# Design review: a minibinder against a phage head-tail connector protein

The target is a phage gp6-like head-tail connector protein from Alphaproteobacteria, possibly one domain of the full protein. Such proteins help join the head of a tailed phage to its tail.

Target sequence: MPALISLETAKRHLLIDYDDRDEDIQAKAEEATDIVVDYLKRPDHGWTFETVPGRVRAAILLTLGVIYEDREGQVDPLSDAVRSLLHRMRDPALA

The binder is a minibinder of 84 residues.

Starting design: SAREAFARLRAFLERHGFPLSPDEPSEEGALRAFEDFLDRIDEEEEEEEEEEEEEELEEALEEFTRAFWRFLLQLRRALRRQHQ

The predicted pose of the binder on its target:
Amino acid sequence: MPALISLETAKRHLLIDYDDRDEDIQAKAEEATDIVVDYLKRPDHGWTFETVPGRVRAAILLTLGVIYEDREGQVDPLSDAVRSLLHRMRDPALA
Amino acid sequence: SAREAFARLRAFLERHGFPLSPDEPSEEGALRAFEDFLDRIDEEEEEEEEEEEEEELEEALEEFTRAFWRFLLQLRRALRRQHQ
Repeated sequence: MPALISLETAKRHLLIDYDDRDEDIQAKAEEATDIVVDYLKRPDHGWTFETVPGRVRAAILLTLGVIYEDREGQVDPLSDAVRSLLHRMRDPALA
Repeated sequence: SAREAFARLRAFLERHGFPLSPDEPSEEGALRAFEDFLDRIDEEEEEEEEEEEEEELEEALEEFTRAFWRFLLQLRRALRRQHQ
């Protein structure tokens, strides 16, 4: 699905100031977005760069960091920290 | 090092009014501080009336998130060295 963080934001987060990995970083930003949205069980979220909750944006950035560091895919990209940050949003039931 | 990353996170949090305990660095303490920061961001985004203020909130979120990620990375690296 489309990324909810920009390439520029992703590169600032990863501390990358060169351009030769832009396609890979963009793909990983999209993957991180998918992972977080799937965890929240919100495939029809309707968010944009401007409306995505800050907590969700932070979770995507943290997940991006895990994916980027683990080039062999050996680590579960959905970290305990991200799960903790998002647990309240996984229960969409309102009283 | 994890201590250096924690110091940067602590300094950033103190600048934004979220002091951490002076105890040894811990993932749980850092995560709690990050959650408190996110709760404040969520409240300010709901009350945001000016475009310039929204940009400042986004920058703060990005800086805090990067500091937190680097802290976790350094902590994980330190723990692996202890278990070698």

All the structures and binding effects described here are computed by a structure prediction model; none has been measured in a laboratory.

In the starting model, the binder lays helices 2 and 3 against the target. On helix 2, Leu31, Phe34 and Leu38 form a greasy strip facing the target's Ala58, Ala81 and Leu85, while Asp39 and Asp42 form salt bridges with the target's Arg55. On helix 3, Leu61 rests on the target's Gly54, Thr65 and Phe68 meet the target's Leu62, and Trp69 covers the target's His13 and Gly65. Glu58 and Glu62 pair with the target's Arg57 and Arg12. Helix 1 stays away from the interface.

Each candidate below is built on the template, meaning the best design so far, and replaces it only if its predicted affinity is higher.

## 1. Glu43Arg + Glu62Asp

Both swaps change acidic residues. Glu43, on helix 2, has no steady contact with the target. Glu62, on helix 3, forms a salt bridge with the target's Arg12.

Predicted affinity is about the same, so the template stays. Arg43 still finds no steady partner, while Asp62 leaves the target's Arg12 and forms a salt bridge with its Arg57 instead. The likely reason for the small effect is that position 62 keeps its negative charge and simply trades one arginine for another.

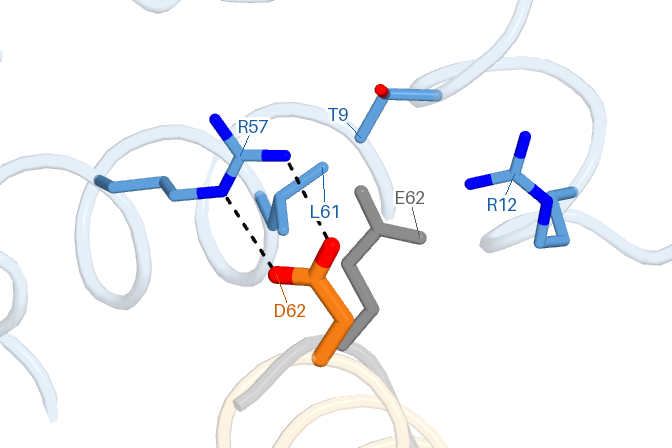
Glu62Asp in close-up near the target's Thr9, Arg12, Arg57 and Leu61, with the old side chain gray, the new one orange and the target's residues blue. Each close-up shows one of several predicted models, with close polar atoms joined by dashes; some don't hold up in repeat predictions, and the text doesn't count them.

## 2. Leu61Ala + Phe68His

Both swaps fall on helix 3. Leu61 packs against the target's Gly54, and Phe68 against the target's Leu62 and Ala81.

This candidate's predicted affinity is far lower, and the template is retained. The model no longer settles on a reliable placement, so there are no new contacts to interpret. A plausible reading is that a smaller side chain and a more polar one together weaken the greasy packing, though the pair cannot be separated.

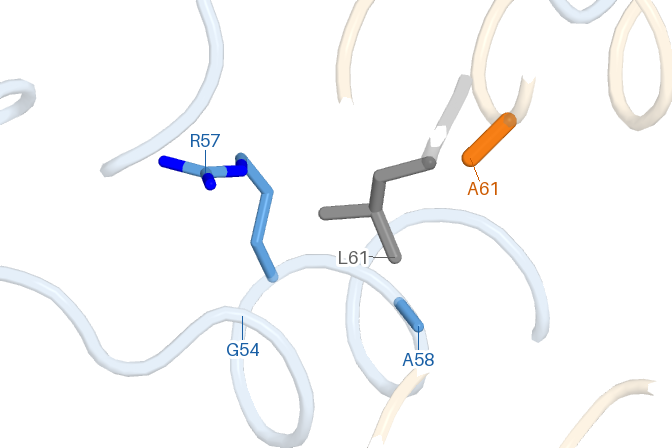
Leu61Ala laid onto the earlier design's pose, with the target's Gly54, Arg57 and Ala58.

## 3. Asp42Glu + Glu44Leu + Gln82Ala

Asp42, on helix 2, forms a salt bridge with the target's Arg55. Glu44, also on helix 2, and Gln82, near the end of helix 3, have no steady contact with the target.

Predicted affinity is again far lower, and the template does not change. The binder's placement is too uncertain to read contacts from. Asp42Glu preserves the charge, and the other two positions were not touching the target, so the contacts do not explain the drop.

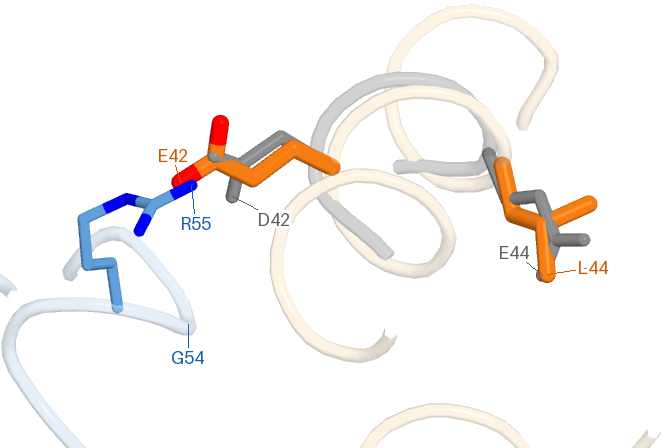
Asp42Glu and Glu44Leu laid onto the earlier design's pose, with the target's Gly54 and Arg55.

## 4. Asp42Glu + Trp69Phe + Leu72Ile

Asp42Glu returns with two helix 3 swaps. Trp69 packs on the target's His13, Leu14 and Gly65, while Leu72 makes only marginal contact with the target's Ala81.

The predicted affinity is essentially unchanged, and the template stays in place. Glu42 keeps the salt bridge with the target's Arg55. Phe69 holds on to the target's His13 and Gly65 and adds Glu69, but gives up Leu14. Ile72 has no steady contact. Position 69 probably tolerates this swap because it remains aromatic. The result also makes Asp42Glu an unlikely sole cause of the previous candidate's drop.

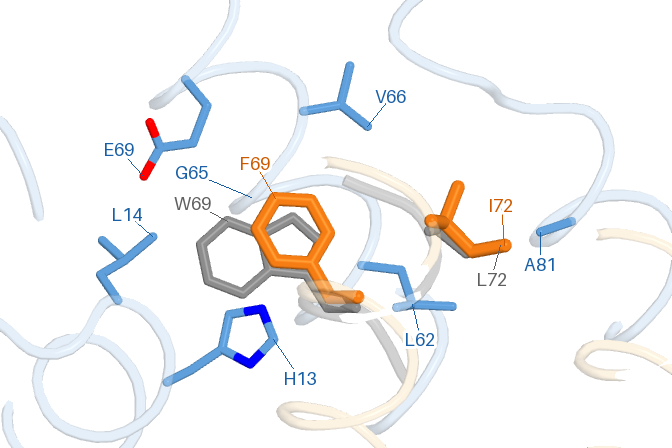
Trp69Phe and Leu72Ile beside the target's His13, Leu14, Leu62, Gly65, Val66, Glu69 and Ala81.

## 5. Phe34His + Asp42Gly + Leu61Trp

Phe34, on helix 2, packs on the target's Ala58 and Leu85. Asp42 pairs with the target's Arg55, and Leu61 lies against the target's Gly54.

With all three swaps in place, predicted affinity falls far below the template, which is kept. No dependable pose emerges. The candidate loses a greasy aromatic ring and a negative charge while adding bulk at position 61; any of these could contribute, and the trial does not apportion the blame.

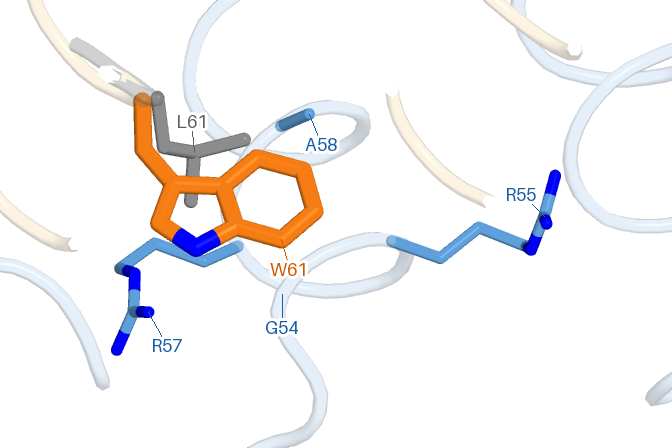
Leu61Trp laid onto the earlier design's pose, with the target's Gly54, Arg55, Arg57 and Ala58.

## 6. Asp42Val + Leu72Ile

Asp42 is swapped for a greasy residue, removing the partner of the target's Arg55. Leu72, at the edge of the interface, becomes isoleucine again.

Predicted affinity is far lower, so the template carries on. The model loses confidence in how the binder sits. The missing charge at position 42 is the likelier cause, since Leu72Ile was accommodated in an earlier candidate whose residue 42 stayed acidic.

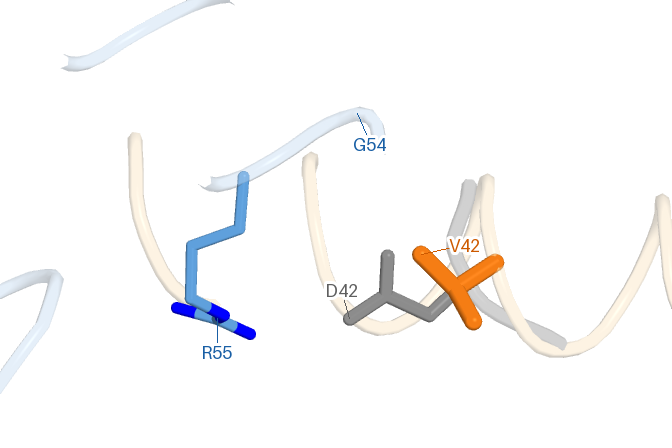
Asp42Val laid onto the earlier design's pose, with the target's Gly54 and Arg55.

## 7. Asp42Glu + Leu61Ile

Both swaps are conservative. Asp42 forms its salt bridge with the target's Arg55, and Leu61 packs on the target's Gly54.

Here predicted affinity is higher, and the candidate becomes the new template, carrying Glu42 and Ile61 forward. Both new residues keep the contacts of the old ones, while Glu35 and Leu38 lose their packing on the target's Leu85. Preserving charge at one position and greasy character at the other probably keeps the interface intact, but the contacts do not show where the gain comes from.

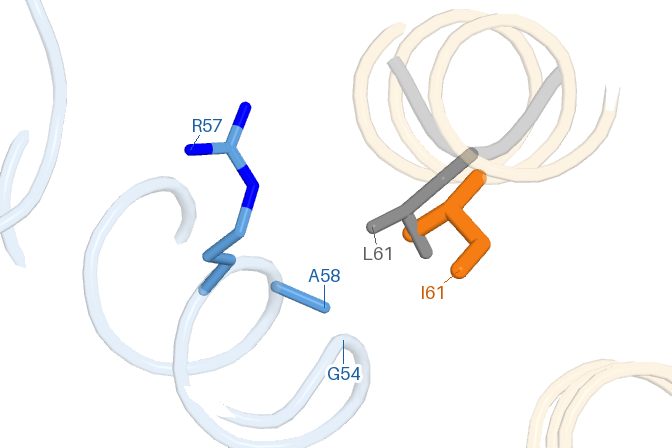
Leu61Ile beside the target's Gly54, Arg57 and Ala58.

## 8. Phe34Met + Leu38Gln

These swaps alter the greasy strip on helix 2. In the current template, Phe34 packs on the target's Leu85 and Leu38 on the target's Arg55.

Predicted affinity is far lower, and the template is unchanged. The binder cannot be placed with confidence. Glutamine is polar where leucine is greasy, which may well hurt, but the simultaneous loss of the aromatic ring at 34 leaves the cause shared.

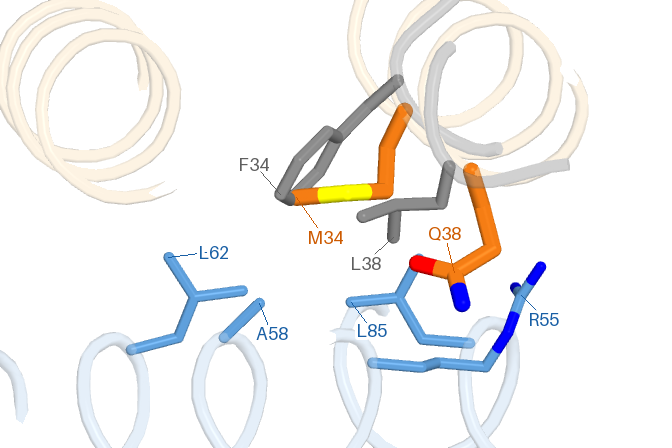
Leu38Gln and Phe34Met laid onto the earlier design's pose, with the target's Arg55, Ala58, Leu62 and Leu85.

## 9. Phe68Val + Trp69Ile + Arg77Glu

All three swaps are on helix 3. Phe68 packs on the target's Leu62 and Ala81; Trp69 covers the target's His13, Gly65, Val66 and Glu69; Arg77 forms a salt bridge with the target's Glu69.

The candidate comes out with far lower predicted affinity and does not displace the template. Its pose is unreliable. Two aromatic rings are gone and Arg77Glu reverses a useful charge, so the combined loss is a reasonable explanation, without a single culprit.

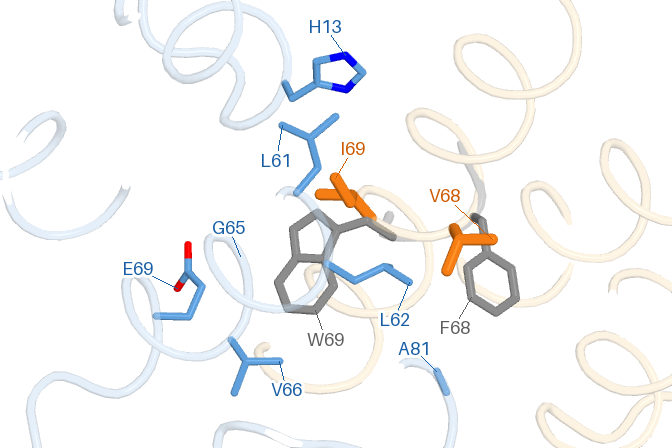
Trp69Ile and Phe68Val beside the target's His13, Leu61, Leu62, Gly65, Val66, Glu69 and Ala81.

## 10. Leu38Ala + Glu42Ser + Phe68Met

Leu38 packs on the target's Arg55, and Glu42 forms a salt bridge with that same arginine. Across on helix 3, Phe68 packs on the target's Leu62 and Ala81.

Once more predicted affinity is far lower, leaving the template as it was. No trustworthy set of contacts results. Serine has no charge to offer the target's Arg55, which may be part of the problem, alongside the smaller residue at 38 and the lost ring at 68.

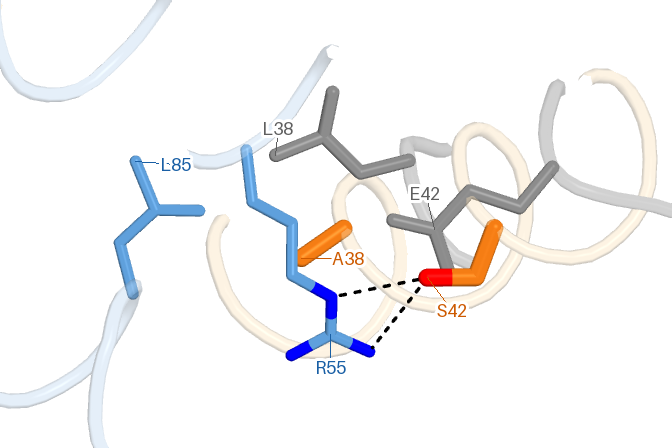
Leu38Ala and Glu42Ser beside the target's Arg55 and Leu85.

## 11. Glu42Lys + Phe68Leu

Glu42 is the salt-bridge partner of the target's Arg55, and the swap reverses its charge. Phe68, which packs on the target's Leu62 and Ala81, becomes a smaller greasy residue.

Predicted affinity is lower, though the binder can still be placed, and the template remains. Lys42 has no steady contact. Leu68 keeps the target's Leu62 but loses Ala81. Repulsion between Lys42 and the target's Arg55 is a likely contributor, with the reduced packing at 68 a possible second.

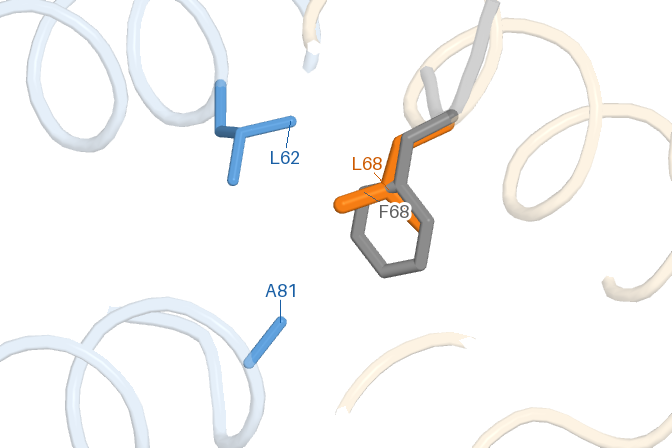
Phe68Leu beside the target's Leu62 and Ala81.

## 12. Ile61Arg + Trp69Leu + Leu73Arg

On helix 3, Ile61 packs on the target's Gly54, Trp69 on the target's His13, Gly65, Val66 and Glu69, and Leu73 on the target's Glu69.

This combination gives far lower predicted affinity; the template holds. The model offers no firm placement. Adding two positive charges at packed positions and removing an aromatic ring probably disrupts the greasy face of helix 3, but the three effects stay entangled.

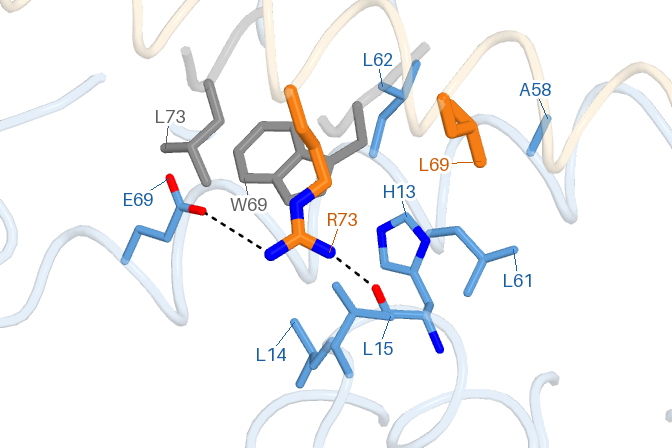
Trp69Leu and Leu73Arg beside the target's His13, Leu14, Leu15, Ala58, Leu61, Leu62 and Glu69.

## 13. Ser21Pro + Glu50Ser + Glu58Arg

Ser21 and Glu50 sit in loops, away from the target. Glu58, on helix 3, has no steady contact in this template, although it paired with the target's Arg57 in the starting design.

Predicted affinity is higher, so all three swaps enter the template. Pro21 and Ser50 still touch nothing steadily. Arg58 packs on the target's Arg57 despite their like charges, and Leu38 regains packing on the target's Leu85. Like charges would normally argue against Arg58, so the contacts leave the improvement largely unexplained.

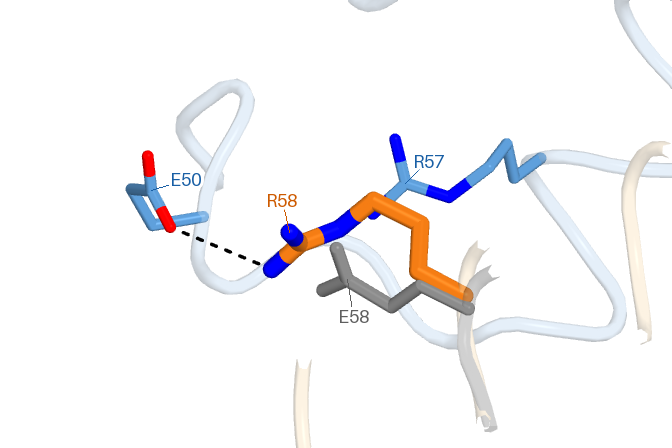
Glu58Arg beside the target's Glu50 and Arg57.

## 14. Glu27Tyr + Glu35Met + Glu62Asp

Glu27, on helix 2, has no steady contact. Glu35, on the same helix, hydrogen-bonds to the target's Ser84. Glu62 touches the target's Thr9 and forms a salt bridge with its Arg12.

Predicted affinity is higher again, and the three swaps join the template. Tyr27 packs on the target's Asp80 and hydrogen-bonds to both Asp80 and the backbone of Ala81. Met35 makes only fleeting contact with the target's Ser84 and Leu85, and Asp62 switches to a salt bridge with the target's Arg57. Tyr27's new contacts are the likeliest source of the gain, but no variant tests them alone.

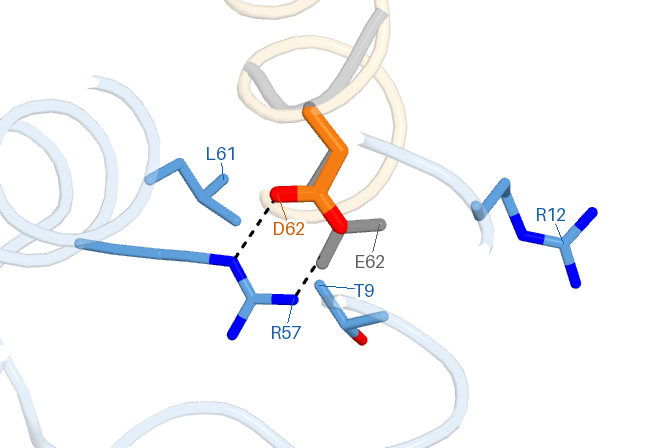
Glu62Asp beside the target's Thr9, Arg12, Arg57 and Leu61.

## 15. Phe6Tyr + Glu45Arg

Phe6 lies on helix 1, out of the target's reach. Glu45, on helix 2, only grazes the target's Gly54.

Predicted affinity is about level with the template, which stays. Tyr6 remains out of contact, while Arg45 hydrogen-bonds to the backbone of the target's Glu50 and Val52. Those bonds may bring little net benefit because they replace bonds to water.

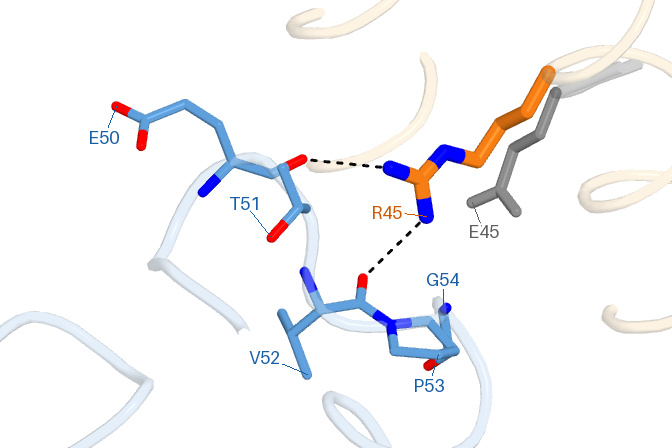
Glu45Arg beside the target's Glu50, Thr51, Val52, Pro53 and Gly54.

## 16. Glu45Arg + Phe64Gly + Arg66Leu

Glu45Arg returns with two helix 3 swaps. Phe64 has no steady contact with the target, while Arg66 packs on the target's His13 and Leu15.

Predicted affinity is lower, and the template is kept. Arg45 makes the same backbone hydrogen bonds as before. Leu66 keeps the target's His13 but loses Leu15; elsewhere, Glu42 gives up its salt bridge with the target's Arg55 and Ile61 its packing on Gly54. Glycine at 64 may loosen helix 3, though the swap at 66 could also contribute.

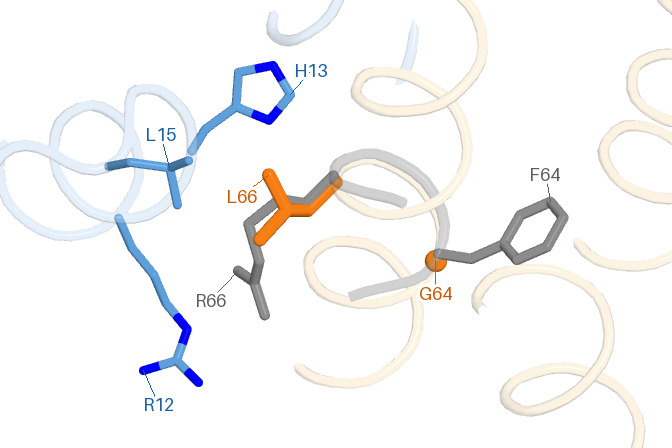
Arg66Leu and Phe64Gly beside the target's Arg12, His13 and Leu15.

## 17. Arg58Tyr + Thr65Val + Arg66Gln

Three neighbors on helix 3 change. Arg58 packs on the target's Arg57 despite the like charge, Thr65 on the target's Ala58, Leu61 and Leu62, and Arg66 on the target's His13 and Leu15.

Predicted affinity is lower, and the template survives. Tyr58 hydrogen-bonds to the backbone of the target's Glu50 and Val52, Val65 keeps its packing, and Gln66 hydrogen-bonds to the backbone of the target's Arg12 and His13. Meanwhile Trp69 loses the target's Leu62, Val66 and Glu69. That lost packing may outweigh the new hydrogen bonds.

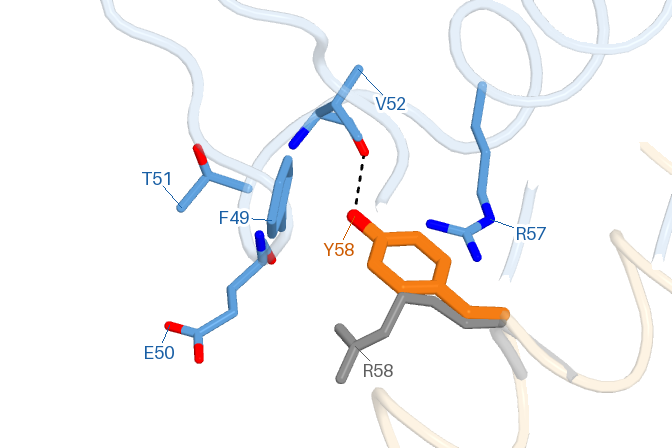
Arg58Tyr beside the target's Phe49, Glu50, Thr51, Val52 and Arg57.

## 18. Tyr27Phe + Leu38Asp + Asp62Glu

Tyr27 hydrogen-bonds to the target's Asp80 and the backbone of Ala81. Leu38 packs on the target's Arg55, Ala58 and Leu85, and Asp62 pairs with the target's Arg57.

Predicted affinity is far lower, so the template stands. Phe27 still packs on the target's Asp80 and Ala81, but without the hydrogen bonds. Asp38 forms salt bridges with the target's Arg55 and Arg88, yet loses Ala58 and Leu85, while Asp39 loses its own bridge to Arg55. Glu62 returns to the target's Thr9 and Arg12. A charge in the greasy strip is the likeliest problem, though the swap at 27 may add to it.

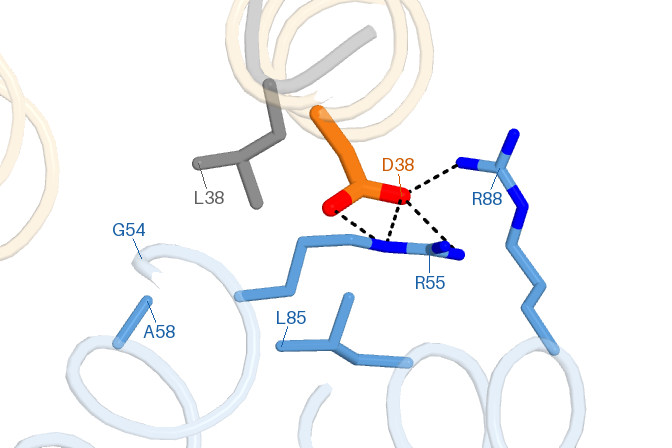
Leu38Asp beside the target's Gly54, Arg55, Ala58, Leu85 and Arg88.

## The best design

The overall best is the template set by Glu27Tyr + Glu35Met + Glu62Asp, which also carries the swaps at 21, 42, 50, 58 and 61. Its predicted affinity is far higher than the starting design's, and its modelled interface is confident.

Final design: SAREAFARLRAFLERHGFPLPPDEPSYEGALRAFMDFLDRIEEEEEEEESEEEEEELREAIDEFTRAFWRFLLQLRRALRRQHQ

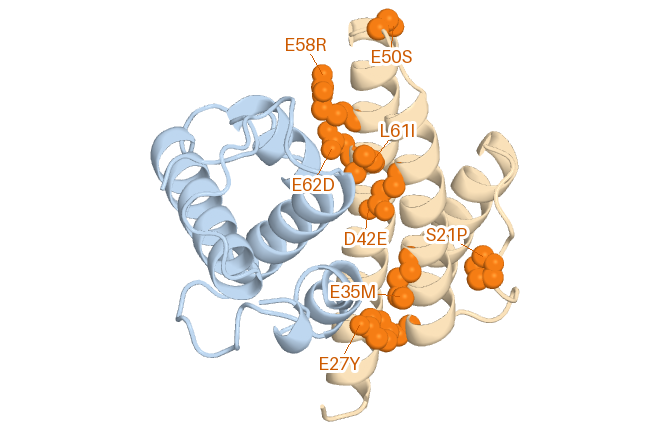
The whole final complex, with the target in pale blue, the binder in pale orange and the side chains that differ from the start as orange spheres.

## What this target wants from a binder

The predictions favor a greasy strip on helix 2, with Phe34 and Leu38 facing the target's Ala58 and Leu85. Polar, charged or smaller replacements at 38 all appear in candidates that fall far behind, always with other swaps. Beside the strip, position 42 calls for an acid to meet the target's Arg55: aspartate and glutamate both serve, while neutral or positive residues accompany losses. Tyr27 is a promising addition near the target's Asp80.

On helix 3, position 61 suits leucine or isoleucine against the target's Gly54; alanine, tryptophan and arginine appear only in failing combinations. Phe68 is best left alone, and position 69 favors an aromatic residue, with tryptophan and phenylalanine both accepted. An acid at 62 can pair with either the target's Arg12 or its Arg57. Keeping Arg66 and Leu73 is the cautious choice, since their replacements appear only in weaker candidates.

Avoid putting charge into the greasy patches or removing the acid that faces the target's Arg55. New hydrogen bonds alone are no guarantee of a gain, as Arg45 and Tyr58 suggest. Positions without target contact also deserve care, because Glu44Leu + Gln82Ala accompanies a large drop that the contacts cannot explain.